# Nanobody variants against a Flavobacteriales ribonuclease P protein

Target, the ribonuclease P protein component (possibly one domain of it): MSATFGKDEKLKSRKAIERLFTDSRSYSVYPLRIVYRVSEQEKNQFAVSVSKKRFKLAVDRNKMKRRIREAYRLNKTLLDNSPLRYEMMVIYLSKDKNSFLEIEKAMQVILKKLVSVSNAH

Starting nanobody: EVQLVESGGGLVQPGGSLRLSCAASGFIFSLASMSWVRQAPGKGLEWIGRIDDDGDTDYNPSLKSLVTISRDNSKNTLYLQMNSLRAEDTATYYCARSLDVDVPGYEGMIIWGQGTTVTVSS

Predicted structure:
Amino acid sequence: MSATFGKDEKLKSRKAIERLFTDSRSYSVYPLRIVYRVSEQEKNQFAVSVSKKRFKLAVDRNKMKRRIREAYRLNKTLLDNSPLRYEMMVIYLSKDKNSFLEIEKAMQVILKKLVSVSNAH
Amino acid sequence: EVQLVESGGGLVQPGGSLRLSCAASGFIFSLASMSWVRQAPGKGLEWIGRIDDDGDTDYNPSLKSLVTISRDNSKNTLYLQMNSLRAEDTATYYCARSLDVDVPGYEGMIIWGQGTTVTVSS
């Protein structure tokens, strides 16, 4: 079982980010929101956003980004149940430093939702 | 294509009120952070305020008592209500879309509208 999060799995292209805000769907499970679209590539790409609105200090934003990336890394194999691959951004909605367990639970629900929507006709 | 079209400008008397609108298209309005900015003749840009995707607002402290920003996601429209207008509020008013994301290299992803001119004169 691989729990890596490689460079090619990171979504960082300006155009890819703009596509998420032009042609995408969203789903929220507090404290997370996912914005996603089906990828034209055969790989999942993932980005995290924690805005200055949530935390003024960069150390706090980076701490929360690290927790969210870890939750994704440990649970991304749930997406193997989907025939589709996704461009995704997870946005942190809370001004609190939610625990890893709270974030992981929300991430699991989000990823299962993506699979269930993709498998429905 | 992304478009922002401001309207509602015009001539207004000192002490008057005016509501500006910004019609948005070409992107998912409900996901975007929206702002109002103005430019008085011969002056630089002055930030008025911002409303994010969940409705939270943040205002320039010097203008906070005079303005209200709101949005109607069902109509893809951003609003600026201005009250107690003074001659110094004469400016071109712009709406702008920014994406409230903290992703390296994503700065400057701002789309501007055409502007609408407000003239406050007796």

Numbering is sequential along each chain, with no antibody scheme. All structures and binding outcomes here come from computation, not experiment.

The target site combines a hydrophobic patch (I17, F21, V35, M89) with basic residues (R14, R33, K53, R54, R61, K65) and the acidic E18. Every mutation below is in the nanobody.

## Variant 1: F27L + L99I

F27 in CDR1 grazes target F21 and T22, while L99 in CDR3 rests against F21. The pair comes out ahead in the prediction and becomes the current lead. Both replacements keep those contacts, and binder D102 engages target K65 more closely, but nothing clearly explains the gain.

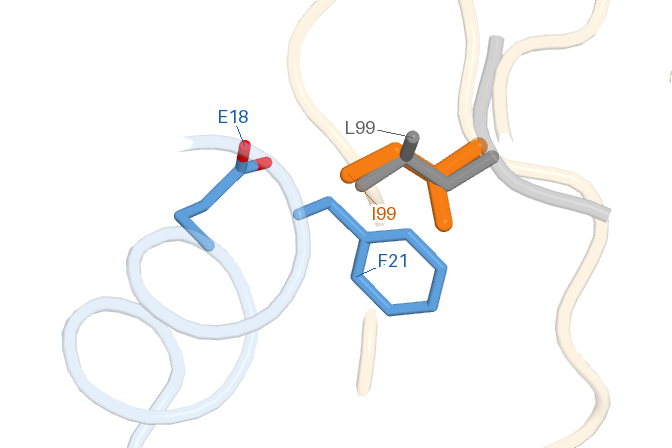
L99I beside target E18 and F21, with the old side chain gray, the new one orange and target residues blue. In every panel, a dashed line is a polar contact in that particular model; only those that persist from model to model count as bonds in the text.

## Variant 2: I28L + D102R

I28 in CDR1 contacts target F21 and T22, with a backbone hydrogen bond to F21. D102 in CDR3 forms salt bridges with target R61 and K65. The change is predicted to be severely damaging, leaving no reliable binding mode. Arginine facing basic residues suggests repulsion, though I28L may contribute.

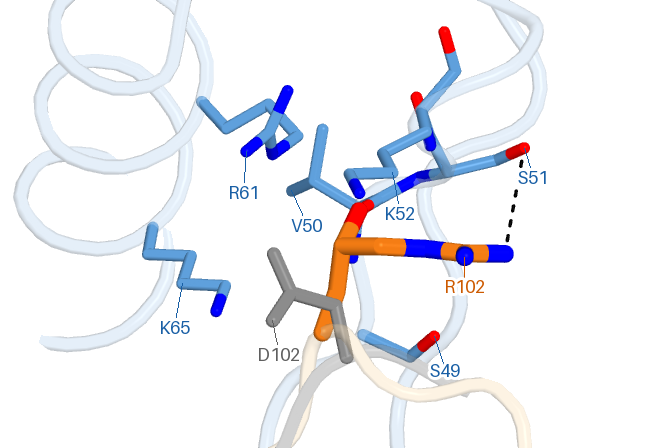
D102R near target S49, R61 and K65.

## Variant 3: P104F + Y106S

In CDR3, P104 brushes target K65, while Y106 lies against target R14, I17 and E18 and hydrogen-bonds to E18. This variant falls far behind in the prediction and cannot be placed confidently. Losing either the aromatic packing or proline's rigidity could be responsible.

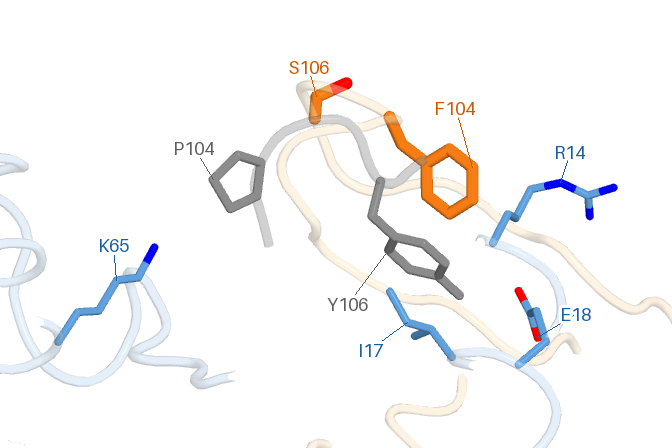
P104F + Y106S overlaid on the lead's pose, with target R14, I17, E18 and K65.

## Variant 4: I99L + G108P

In CDR3, I99 contacts target F21 and G108 hardly reaches target E18. These mutations are predicted to be advantageous and join F27L in the current lead. L99 still meets F21, and P108 only skims R14 and E18. Binder D100 gains a hydrogen bond to target S51. Proline may steady the loop, although its effect is not isolated.

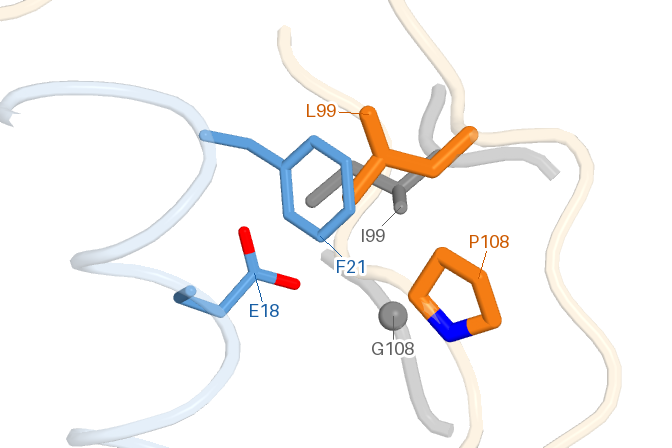
I99L + G108P beside target E18 and F21.

## Variant 5: L99P + D102N

Binder L99 sits on target F21, and D102 pairs with target R61 and K65. The prediction puts this variant far behind, without a dependable pose. Asparagine lacks the charge for those salt bridges, and proline could distort CDR3 here.

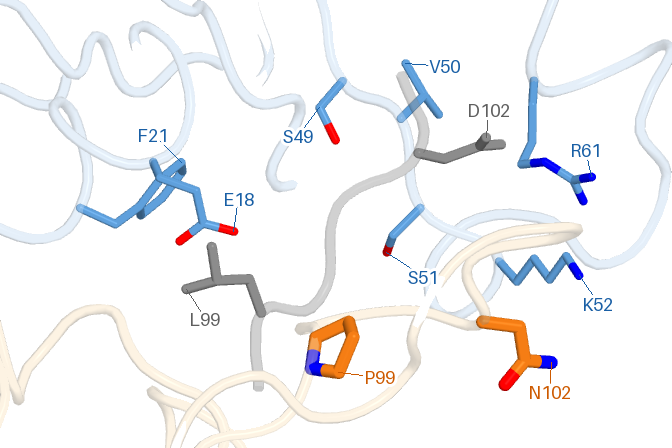
L99P + D102N overlaid on the lead's pose, near target F21, S49 and R61.

## Variant 6: L99I + D102A

The same binder positions change, facing target F21 and the R61/K65 pair respectively. Heavy damage is predicted, and no convincing complex forms. Since an earlier lead accommodates I99, the missing carboxylate is the likelier cause.

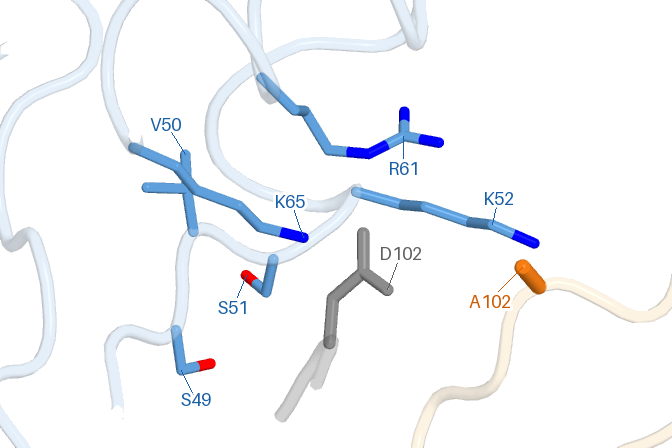
D102A overlaid on the lead's pose, near target S49, R61 and K65.

## Variant 7: R97T + D100L

In CDR3, R97 forms a salt bridge with target E18, and D100 hydrogen-bonds to target S51. The pair comes out far behind in the prediction, with its placement uncertain. Losing these polar contacts together may matter, or the loop may change shape.

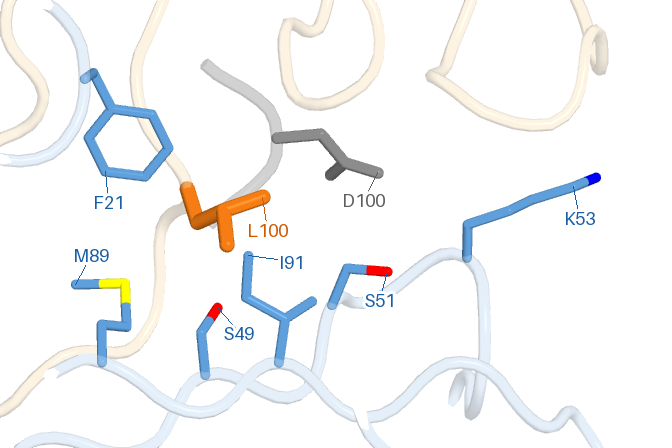
D100L among target F21, S51, K53 and M89.

## Variant 8: D100S + D102N

Binder D100 contacts target S51, while D102 bridges target R61 and K65. Replacing both is predicted to be very damaging, with no trustworthy pose. Both side chains remain polar, which suggests that polarity cannot substitute for charge in this stretch.

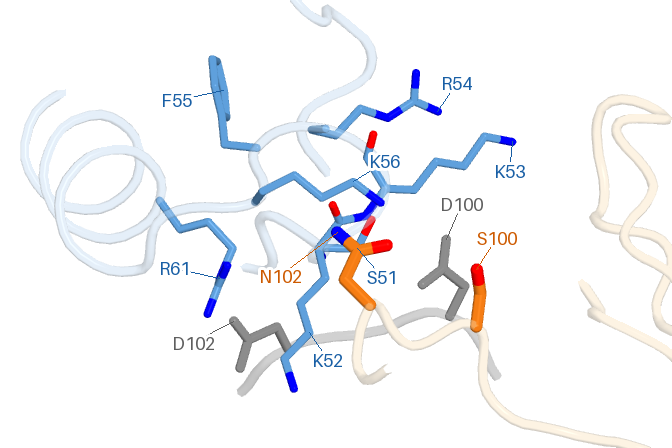
D100S + D102N overlaid on the lead's pose, near target S51, K53 and R61.

## Variant 9: D100M + M109N

Binder D100 hydrogen-bonds to target S51, and M109 in CDR3 makes a backbone hydrogen bond with target E18. The mutations are predicted to be tolerated, with no clear gain, so the current lead stays. M100 leans on target K53, while N109 keeps the E18 bond and adds one to target R14. These may offset the lost S51 contact.

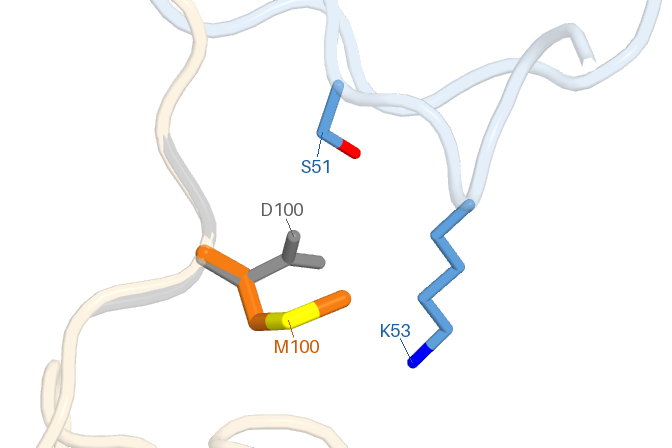
D100M beside target S51 and K53.

## Variant 10: L99Q + V103I

In CDR3, L99 touches target F21, and V103 touches target S49 and M89. The variant comes out about level in the prediction and is not kept. Q99 retains F21 and hydrogen-bonds to target E18, while I103 also reaches target I17. Binder Y106 and M109 lose some contact with E18, perhaps cancelling the gains.

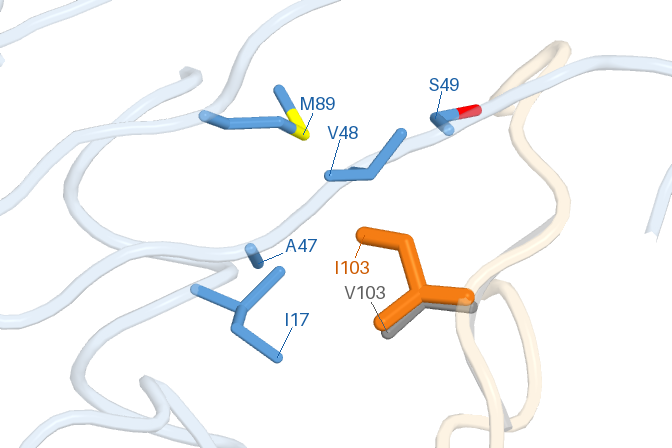
V103I among target I17, S49 and M89.

## Variant 11: I28T + D102N

Binder I28 lies along target F21 to S24, and D102 pairs with target R61 and K65. The predicted damage is large, and no reliable pose emerges. Every variant replacing D102 behaves this way, which implicates its charge, although each carries another mutation.

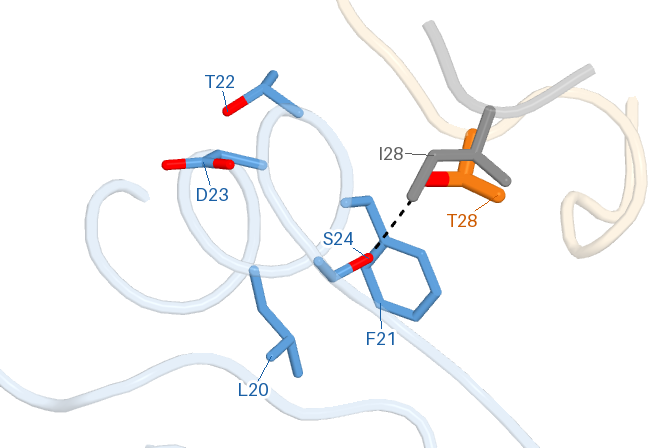
I28T beside target L20 to S24.

## Variant 12: I28F + D54S

Binder I28 covers target F21 to S24, while D54 in CDR2 forms salt bridges with target K53 and R54. This combination lands far behind in the prediction. F28 keeps the backbone bond but trades target T22 and D23 for S26, and S54 scarcely meets K53. The lost salt bridges, the bulkier ring or both may be to blame.

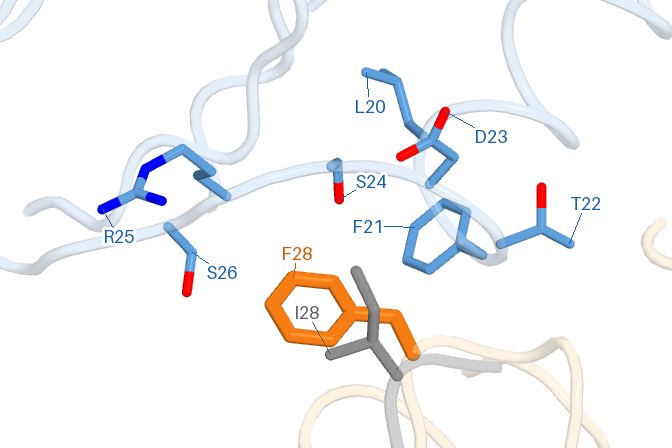
I28F beside target L20 to S26.

## Variant 13: L27F + M109K

Binder L27 grazes target F21 and T22, and M109 has its backbone bond with target E18. The pair is predicted to be tolerated, leaving the current lead unchanged. F27 stays peripheral, and K109 finds no lasting partner. Binder R97 loses its salt bridge to E18, so that contact appears dispensable here.

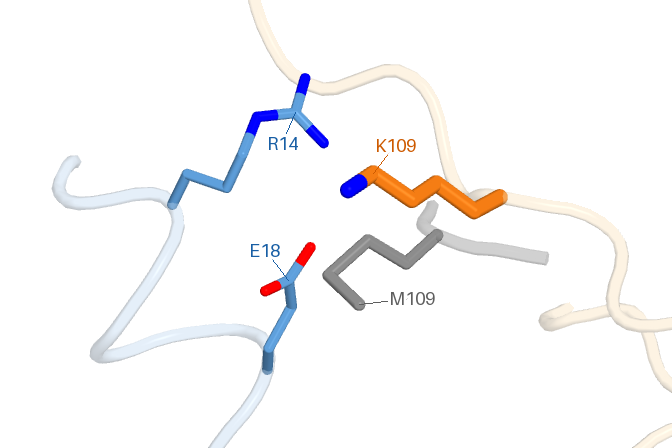
M109K near target R14 and E18.

## Variant 14: L27F + I28T

Binder L27 lightly touches target F21 and T22, while I28 nestles against F21 to S24. The variant comes out behind in the prediction and is dropped. T28 keeps the backbone bond but loses the packing. Because L27F is tolerated in variant 13, the smaller, more polar threonine is the likelier cause.

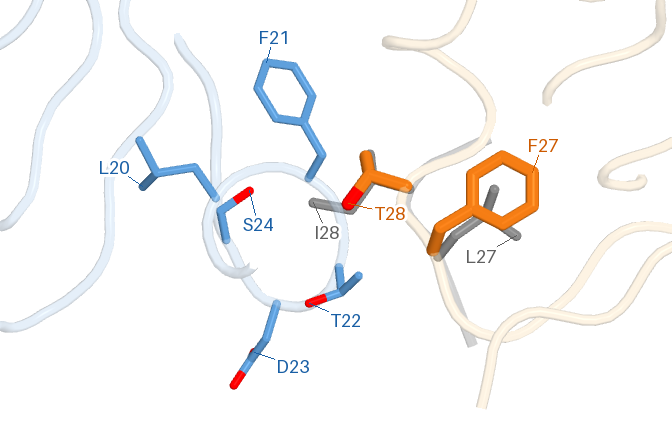
L27F + I28T beside target L20 to S24.

## Variant 15: D54E + M109E

Binder D54 pairs with target K53 and R54, and M109 makes its backbone bond with target E18. This change is predicted to be advantageous and becomes the current lead. E54 preserves the salt bridges, and E109 keeps the backbone bond despite bringing like charge near E18. Longer reach at 54 or extra negative charge against a basic target might help, but the contacts do not settle it.

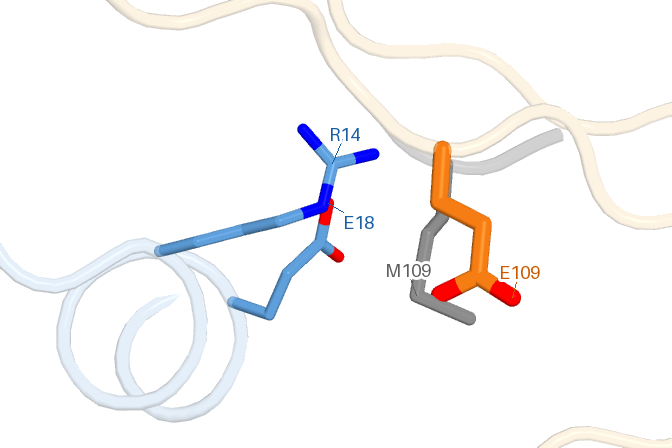
M109E near target R14 and E18.

## The final design: F27L + D54E + G108P + M109E

Variant 15 is the best overall: EVQLVESGGGLVQPGGSLRLSCAASGLIFSLASMSWVRQAPGKGLEWIGRIDDEGDTDYNPSLKSLVTISRDNSKNTLYLQMNSLRAEDTATYYCARSLDVDVPGYEPEIIWGQGTTVTVSS

It comes out far ahead of the start in the prediction, and its interface is modelled with moderate confidence.

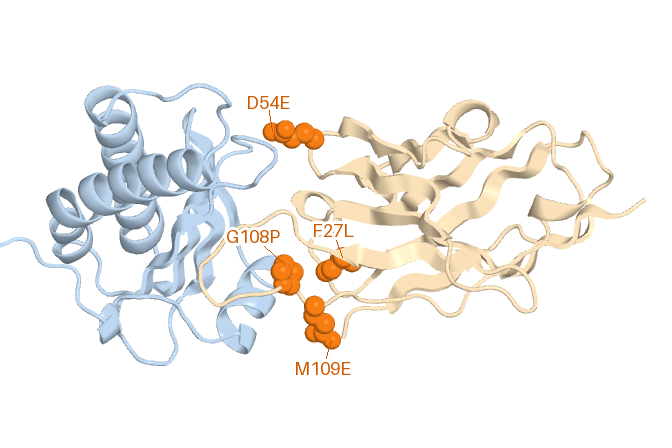
The whole complex, with the target pale blue, the binder pale orange and side chains differing from the start as orange spheres.

## What this target wants

The predictions favor acidic binder residues opposite the target's basic ones. The strongest case is aspartate at 102, facing R61 and K65. Acids at 52 to 54 similarly meet target R33, K53 and R54.

They also favor covering the hydrophobic patch. Binder I28, L31, L99 and V101 surround target F21, V103 meets target M89, and aromatic Y106 spans target I17 and E18. Binder positions 27, 99, 100, 103 and 109 accept some variation.

Avoid neutral or positive residues at 102, and keep isoleucine at 28. L99P, D54S, P104F + Y106S and R97T + D100L also accompany large predicted losses, though paired mutations leave individual blame uncertain.